# Swaps in a nanobody against a DUF2695 domain-containing protein

The target, a DUF2695 domain-containing protein: MPPKEEKQQRRQLHKERAQKDKMEFLRNLPLAQQTITDLFDNLDSELEFNGCEHDYTLTDRFLALQEIKLTDQMIEWFQDNGGYCDCEILWNIEEKFE

The starting nanobody, numbered sequentially: EVQLAESGGGLVEPGGSLRLSCAASGRVPSITTSGWGRQAPGKQRELVATIYDDDRTIYVDSVKGRFTISRDNAKNTVYLQMNSLKPEDTAVYYCNAVFTDVDGIKRSSWGQGTQVTVSS

Folding the sequences together gives this model.
Amino acid sequence: MPPKEEKQQRRQLHKERAQKDKMEFLRNLPLAQQTITDLFDNLDSELEFNGCEHDYTLTDRFLALQEIKLTDQMIEWFQDNGGYCDCEILWNIEEKFE
Amino acid sequence: EVQLAESGGGLVEPGGSLRLSCAASGRVPSITTSGWGRQAPGKQRELVATIYDDDRTIYVDSVKGRFTISRDNAKNTVYLQMNSLKPEDTAVYYCNAVFTDVDGIKRSSWGQGTQVTVSS
Repeated sequence: MPPKEEKQQRRQLHKERAQKDKMEFLRNLPLAQQTITDLFDNLDSELEFNGCEHDYTLTDRFLALQEIKLTDQMIEWFQDNGGYCDCEILWNIEEKFE
Repeated sequence: EVQLAESGGGLVEPGGSLRLSCAASGRVPSITTSGWGRQAPGKQRELVATIYDDDRTIYVDSVKGRFTISRDNAKNTVYLQMNSLKPEDTAVYYCNAVFTDVDGIKRSSWGQGTQVTVSS
């Protein structure tokens, strides 16, 4: 295989893998995607004034307003994606939806 | 950036009504979420009403059924209709917007606040 064609094929495979990885990530969300993106906006507003208690206080409050309990499964998902508190959810997880 | 200016606060008797307005300027098309927070003396600011760009709304339990958030996109203005006001609604009310800045980073902005006092 000519070097240019091999490089182009490798680039296409990387693109297909990245797309597959994002589809799998979005398929395994612990909440509706809209609820999660709404959470990011809520955290943006709340953290400016309330700060982070290094826990999930603001996230738990937001979910409760929508009659959703913060479960151990959701917390595990947050932690698997780098979110160990309200501010880390915003800082580390939001970018995965971009 | 997004700038916000609130108006419509005042003194009202219990059971009365007020309508707050929040005019937005600047990067208005980048706003994804608007809302109202309030801060009573000695308390933390709390978001009480939120409206999303698809017009879904969320309210805290203490104001459900009494407060209504709405938006007029032609005027770049968000409203809070407050009915059946109670003394515990006394606070400075702040308008809020979440938007994307020129670098693509999500940020929030709050206005300067308008005083609402509910007293006999």

All structures and binding effects here are model predictions, not experimental findings.

## K106Y

Should K106Y, in CDR3, count as a downgrade from the starting design?

Yes, a large predicted downgrade. The lysine forms salt bridges with target D41 and E94, whereas the variant cannot be placed reliably. Neutral tyrosine probably suits this acidic patch poorly. The starting design remains the incumbent.

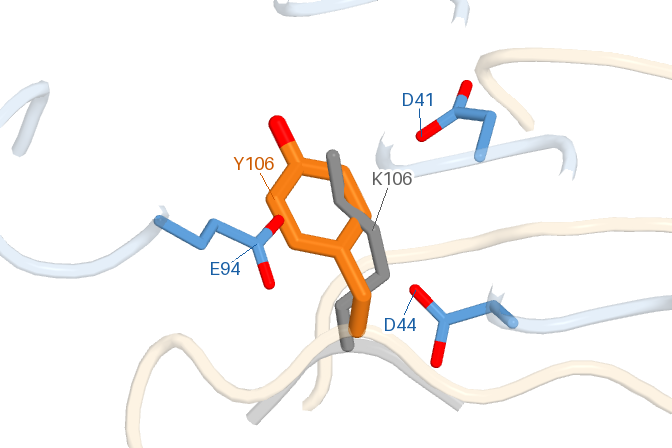
K106Y laid onto the earlier pose, with the old side chain gray, the new one orange, and target D41, D44 and E94 blue. Throughout, dashed lines are the polar contacts of just the one model drawn; only those that persist from model to model count as bonds in the text.

## Y59F, V98K, S108E and S109A

Up, down or flat: where do Y59F in CDR2 and V98K, S108E and S109A in CDR3 send binding?

Far down, in the prediction, with no dependable placement. In the incumbent, V98 rests against target D41, and S108 hydrogen-bonds to target E48 and the D44 backbone; the other swapped residues make only faint contact. Glutamate may be repelled here, though no swap is isolated.

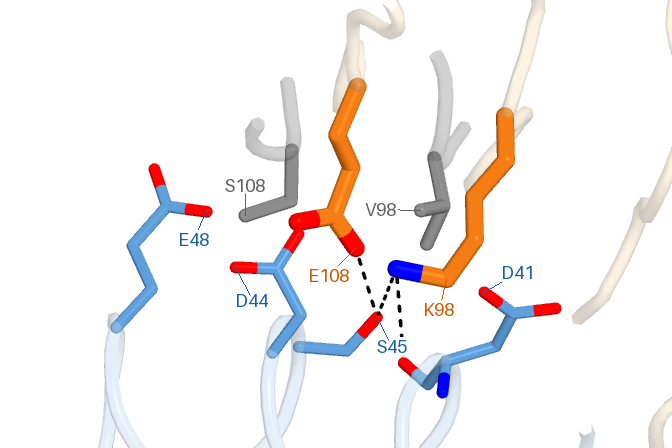
S108E and V98K with target D41, D44, S45 and E48.

## Y59W

Does Y59W, in CDR2, make a better binder?

No, a worse one is predicted. Either ring only grazes target L65, so local contacts explain little. Elsewhere, binder K106 loses its packing against target E94.

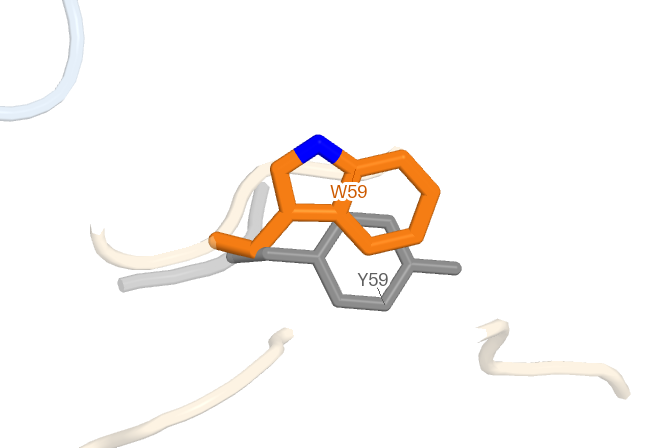
Y59W, with no target residue near enough to draw.

## I58V

Is I58V, in CDR2, a downgrade from the incumbent?

Yes, a computed downgrade. Isoleucine nestles against target F62, L65 and Q66, while valine merely brushes L65 and Q66. The nanobody shifts, and its K106 stops packing against target E94. Valine seems too short for this largely hydrophobic patch.

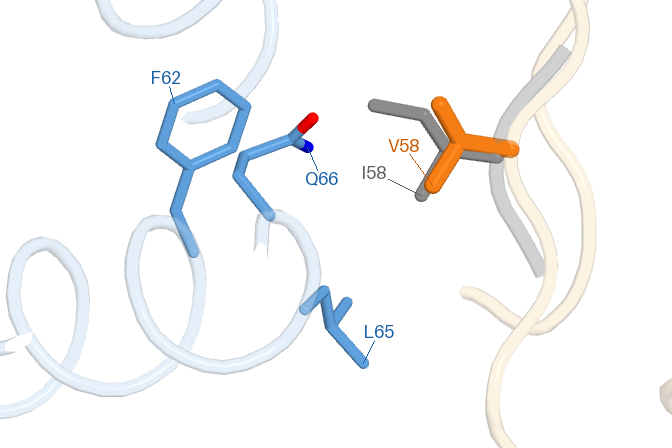
I58V with target F62, L65 and Q66.

## T32Y

Does binding go up, down or stay flat with T32Y, in CDR1?

Down, as modelled. Threonine hydrogen-bonds to target D41, but tyrosine finds no lasting contact, perhaps because its hydroxyl reaches too far. Binder K106 gains a salt bridge to target D44, apparently without making up the difference.

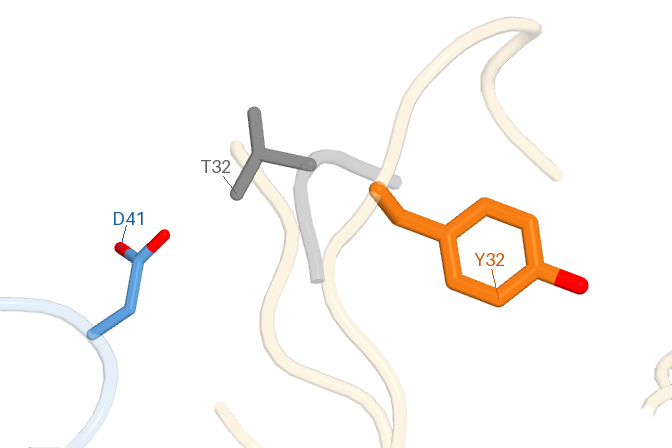
T32Y with target D41.

## T32R, T33I, D55G and I105L

Do T32R and T33I in CDR1, D55G in CDR2 and I105L in CDR3 improve the binder?

No, it is predicted to be far worse, and its position becomes uncertain. Both threonines hydrogen-bond to target D41, while binder D55 and I105 lack steady contacts. Losing the small hydroxyl side chains is a plausible cause, but this step cannot apportion blame.

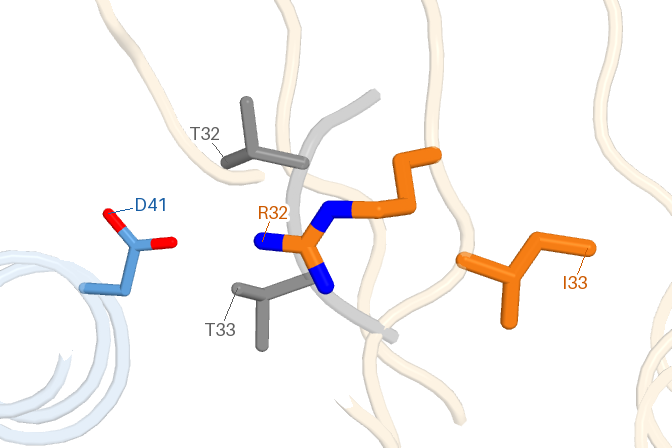
T32R and T33I laid onto the earlier pose, with target D41.

## Y52H and S108R

Should Y52H in CDR2 with S108R in CDR3 be considered a downgrade?

Yes, a severe one in the model, which finds no convincing arrangement. Binder Y52 lies against target D38, and binder S108 hydrogen-bonds to target D44 and E48. Arginine has a suitable charge but may be too bulky for the serine's place; the histidine could also contribute.

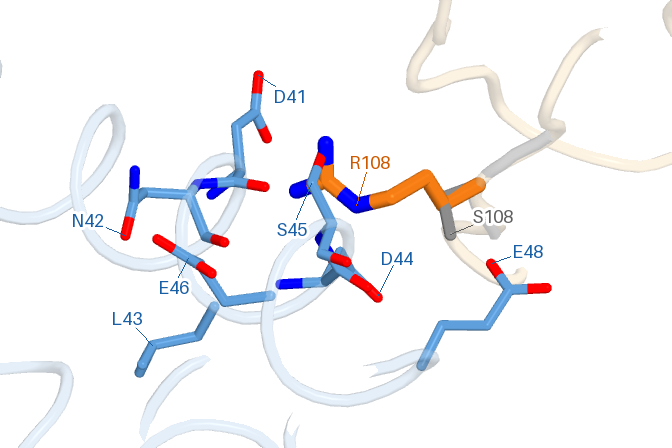
S108R laid onto the earlier pose, with target residues including D44, S45 and E48.

## D54H

Up, down or flat: how does D54H, in CDR2, affect binding?

Up, by prediction, and this variant becomes the incumbent. Aspartate only skims target Q34, whereas histidine settles against it. Removing a negative charge near an acidic surface probably helps too. Binder R56 and S108 gain hydrogen bonds to target Q66 and D44 respectively, although binder R56, K106 and W110 lose some packing.

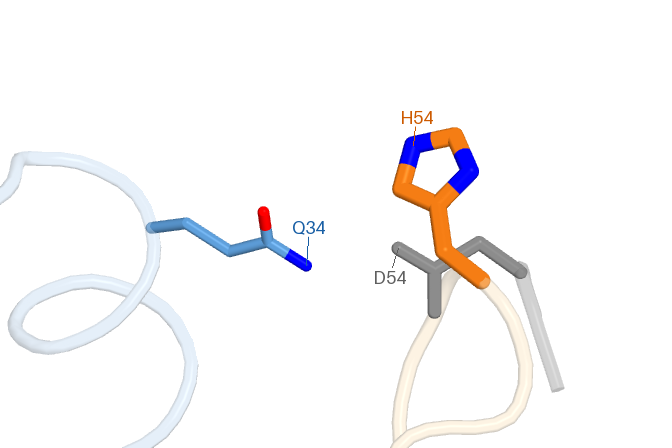
D54H with target Q34.

## T33H

Does T33H, in CDR1, make this a better binder?

No, a much worse one is expected. Histidine still leans on target D41 but lacks threonine's hydrogen bond to it, suggesting that a small hydroxyl fits best. Binder S108 also loses its hydrogen bond to target D44, while binder K106 and W110 regain packing.

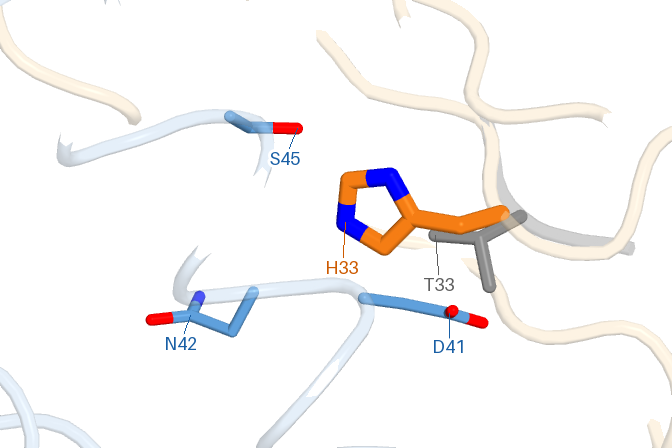
T33H with target D41, N42 and S45.

## R56S and Y59H

Are R56S and Y59H, both in CDR2, a downgrade?

No, essentially a lateral move in predicted binding, so the incumbent stays. Serine gives up arginine's salt bridge to target D38 and hydrogen bond to target Q66. Histidine, like tyrosine, hardly reaches target L65. The arginine's contacts therefore look dispensable, unless the other swap compensates.

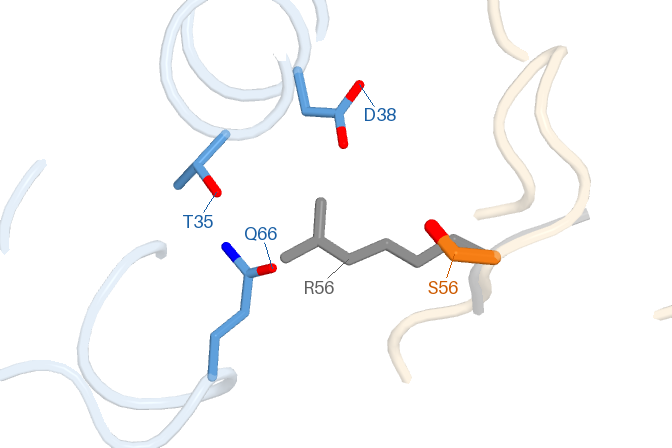
R56S with target T35, D38 and Q66.

## Y52F and T100R

Which way, if any, does binding move with Y52F in CDR2 and T100R in CDR3?

Up, as computed, and both swaps are carried forward. Without its hydroxyl, the ring extends its packing from target D38 to D41 and F62. Arginine forms salt bridges with target E94 and E98, where threonine has no steady contact. Better packing and complementary charge may both help, but their shares are unknown.

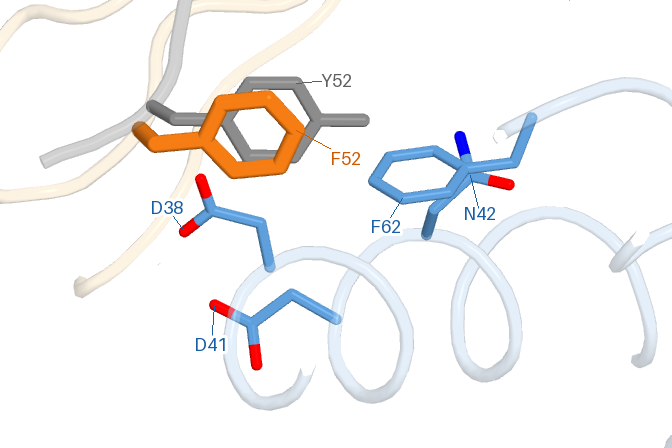
Y52F with target D38, D41, N42 and F62.

## I58L

Is the nanobody a better binder with I58L, in CDR2?

No, it is predicted to be about the same, and I58 stays. Leucine keeps the contacts with target F62 and Q66 and adds L65, while binder K106 loses packing against target D44. Given valine's result, size seems to matter more here than branching.

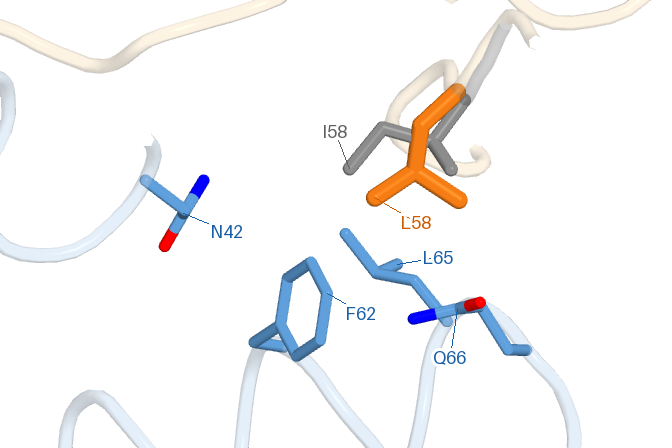
I58L with target N42, F62, L65 and Q66.

## V98F and K106P

Do V98F and K106P, in CDR3, amount to a downgrade?

Yes, a large predicted one, with no trustworthy placement. Proline removes the lysine that bridges to target D41, D44 and E94, and may distort the loop. Phenylalanine may crowd the spot where valine meets target D41. Either swap could be responsible.

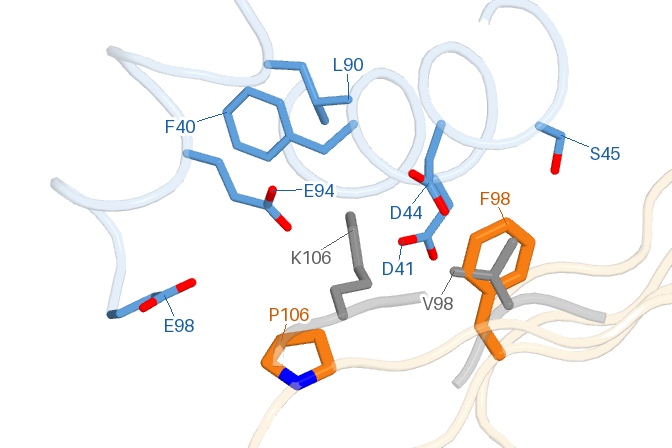
K106P and V98F with target residues including D41, D44 and E94.

## F52P, Y59K, V98I and R100L

Is binding up, down or flat after F52P and Y59K in CDR2 and V98I and R100L in CDR3?

Sharply down in the model, which cannot seat the variant with confidence. Gone are the ring against target D38, D41 and F62 and the charge paired with target E94 and E98. These losses seem likelier causes than the changes beside target L65 and D41 at binder positions 59 and 98, but none is tested alone.

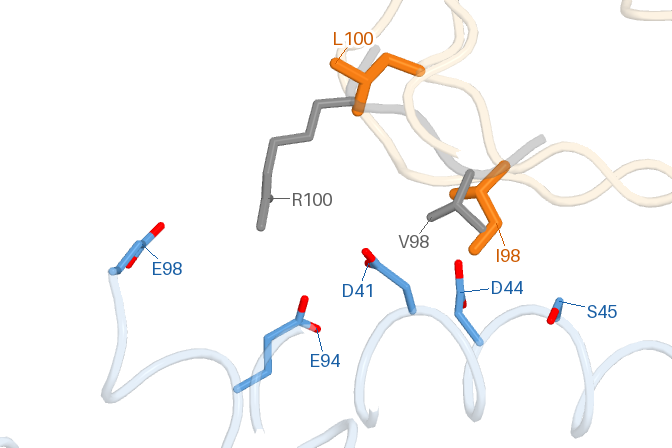
V98I and R100L with target D41, D44, S45, E94 and E98.

## D53G, H54I, R56Y and S109I

Do D53G, H54I and R56Y in CDR2, with S109I in CDR3, make a better binder?

No, predicted binding hardly changes, and the incumbent holds. Tyrosine keeps the hydrogen bond to target Q66 and lies against it, but forfeits the salt bridge to target D38. The other swaps shed glancing contacts with target Q34 and E48. Gains and losses may roughly cancel.

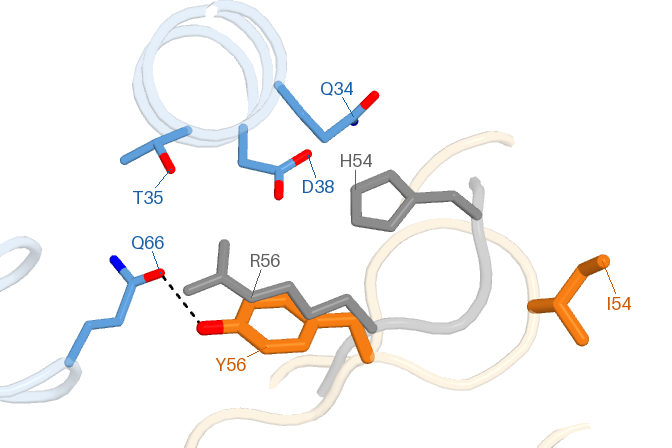
R56Y and H54I with target Q34, T35, D38 and Q66.

## V28F, T32N, R56H and F99Y

Should V28F and T32N in CDR1, R56H in CDR2 and F99Y in CDR3 count as a downgrade?

No, a predicted upgrade, and all enter the incumbent. Asparagine loses threonine's hydrogen bond to target D41, and histidine keeps the bond to target Q66 without the D38 salt bridge. Binder positions 28 and 99 have no steady contact before or after. Binder K106 and S108 gain packing against target D41 and D44 respectively, but the contacts do not clearly explain the improvement.

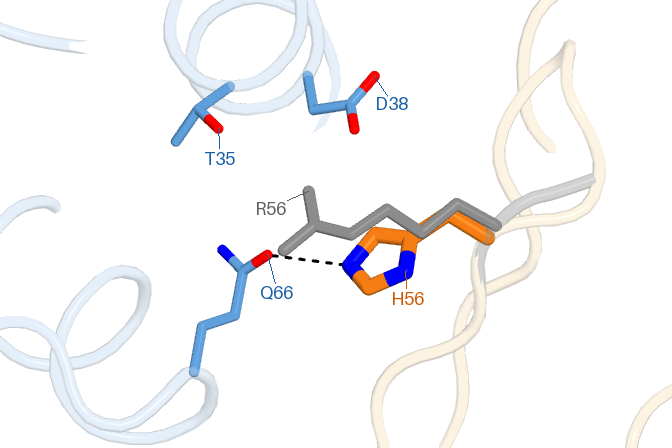
R56H with target T35, D38 and Q66.

## F52Y and H54D

Up, down or flat: what do F52Y and H54D, in CDR2, do to binding?

Down, the model predicts, so neither is kept. Tyrosine retains contact with target D38 but loses F62. In the incumbent, H54 hydrogen-bonds to target Q34 and D38; aspartate still touches Q34 but loses those bonds and puts a negative charge near D38. Repulsion would fit the earlier D54H step, though both swaps may matter.

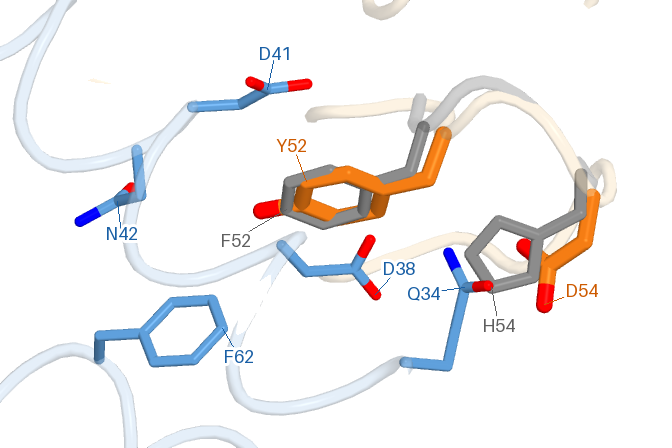
F52Y and H54D with target Q34, D38, D41, N42 and F62.

## What this target wants from a binder

The best design overall carries V28F, T32N, Y52F, D54H, R56H, F99Y and T100R. It is predicted to bind far better than the start, with a confidently modelled interface.

Its sequence: EVQLAESGGGLVEPGGSLRLSCAASGRFPSINTSGWGRQAPGKQRELVATIFDHDHTIYVDSVKGRFTISRDNAKNTVYLQMNSLKPEDTAVYYCNAVYRDVDGIKRSSWGQGTQVTVSS

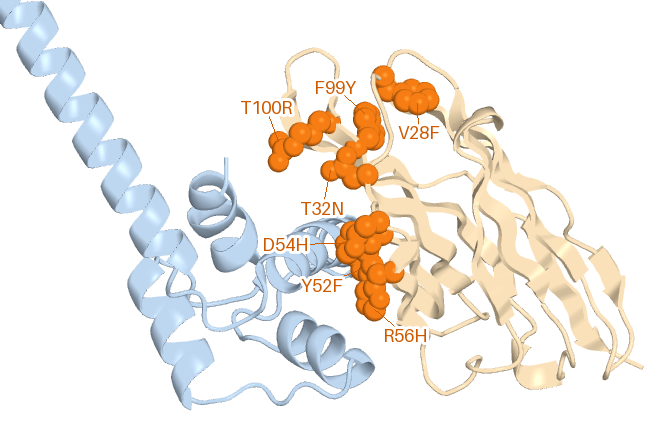
The final complex, with the target pale blue, the binder pale orange, and side chains that differ from the start as orange spheres.

The predictions favor positive charge in CDR3 against the target's acidic surface: binder K106 at target D41, D44 and E94, and probably binder R100 at target E98. They also favor small hydrogen-bonding side chains, with binder T33 at target D41 and, less certainly, binder S108 at target E48. Binder R45, L47, N96 and W110 contact the target stretch from S45 to F49, but are never varied.

In CDR2, the predictions favor histidine over aspartate at 54, isoleucine or leucine at 58, and possibly phenylalanine at 52, while 56 appears tolerant. They argue against acid at 54, shortening 58, and bulkier side chains in the form of Y32, H33 or W59. Every variant that replaces binder T33, K106 or S108, alone or alongside other swaps, is predicted to bind far worse.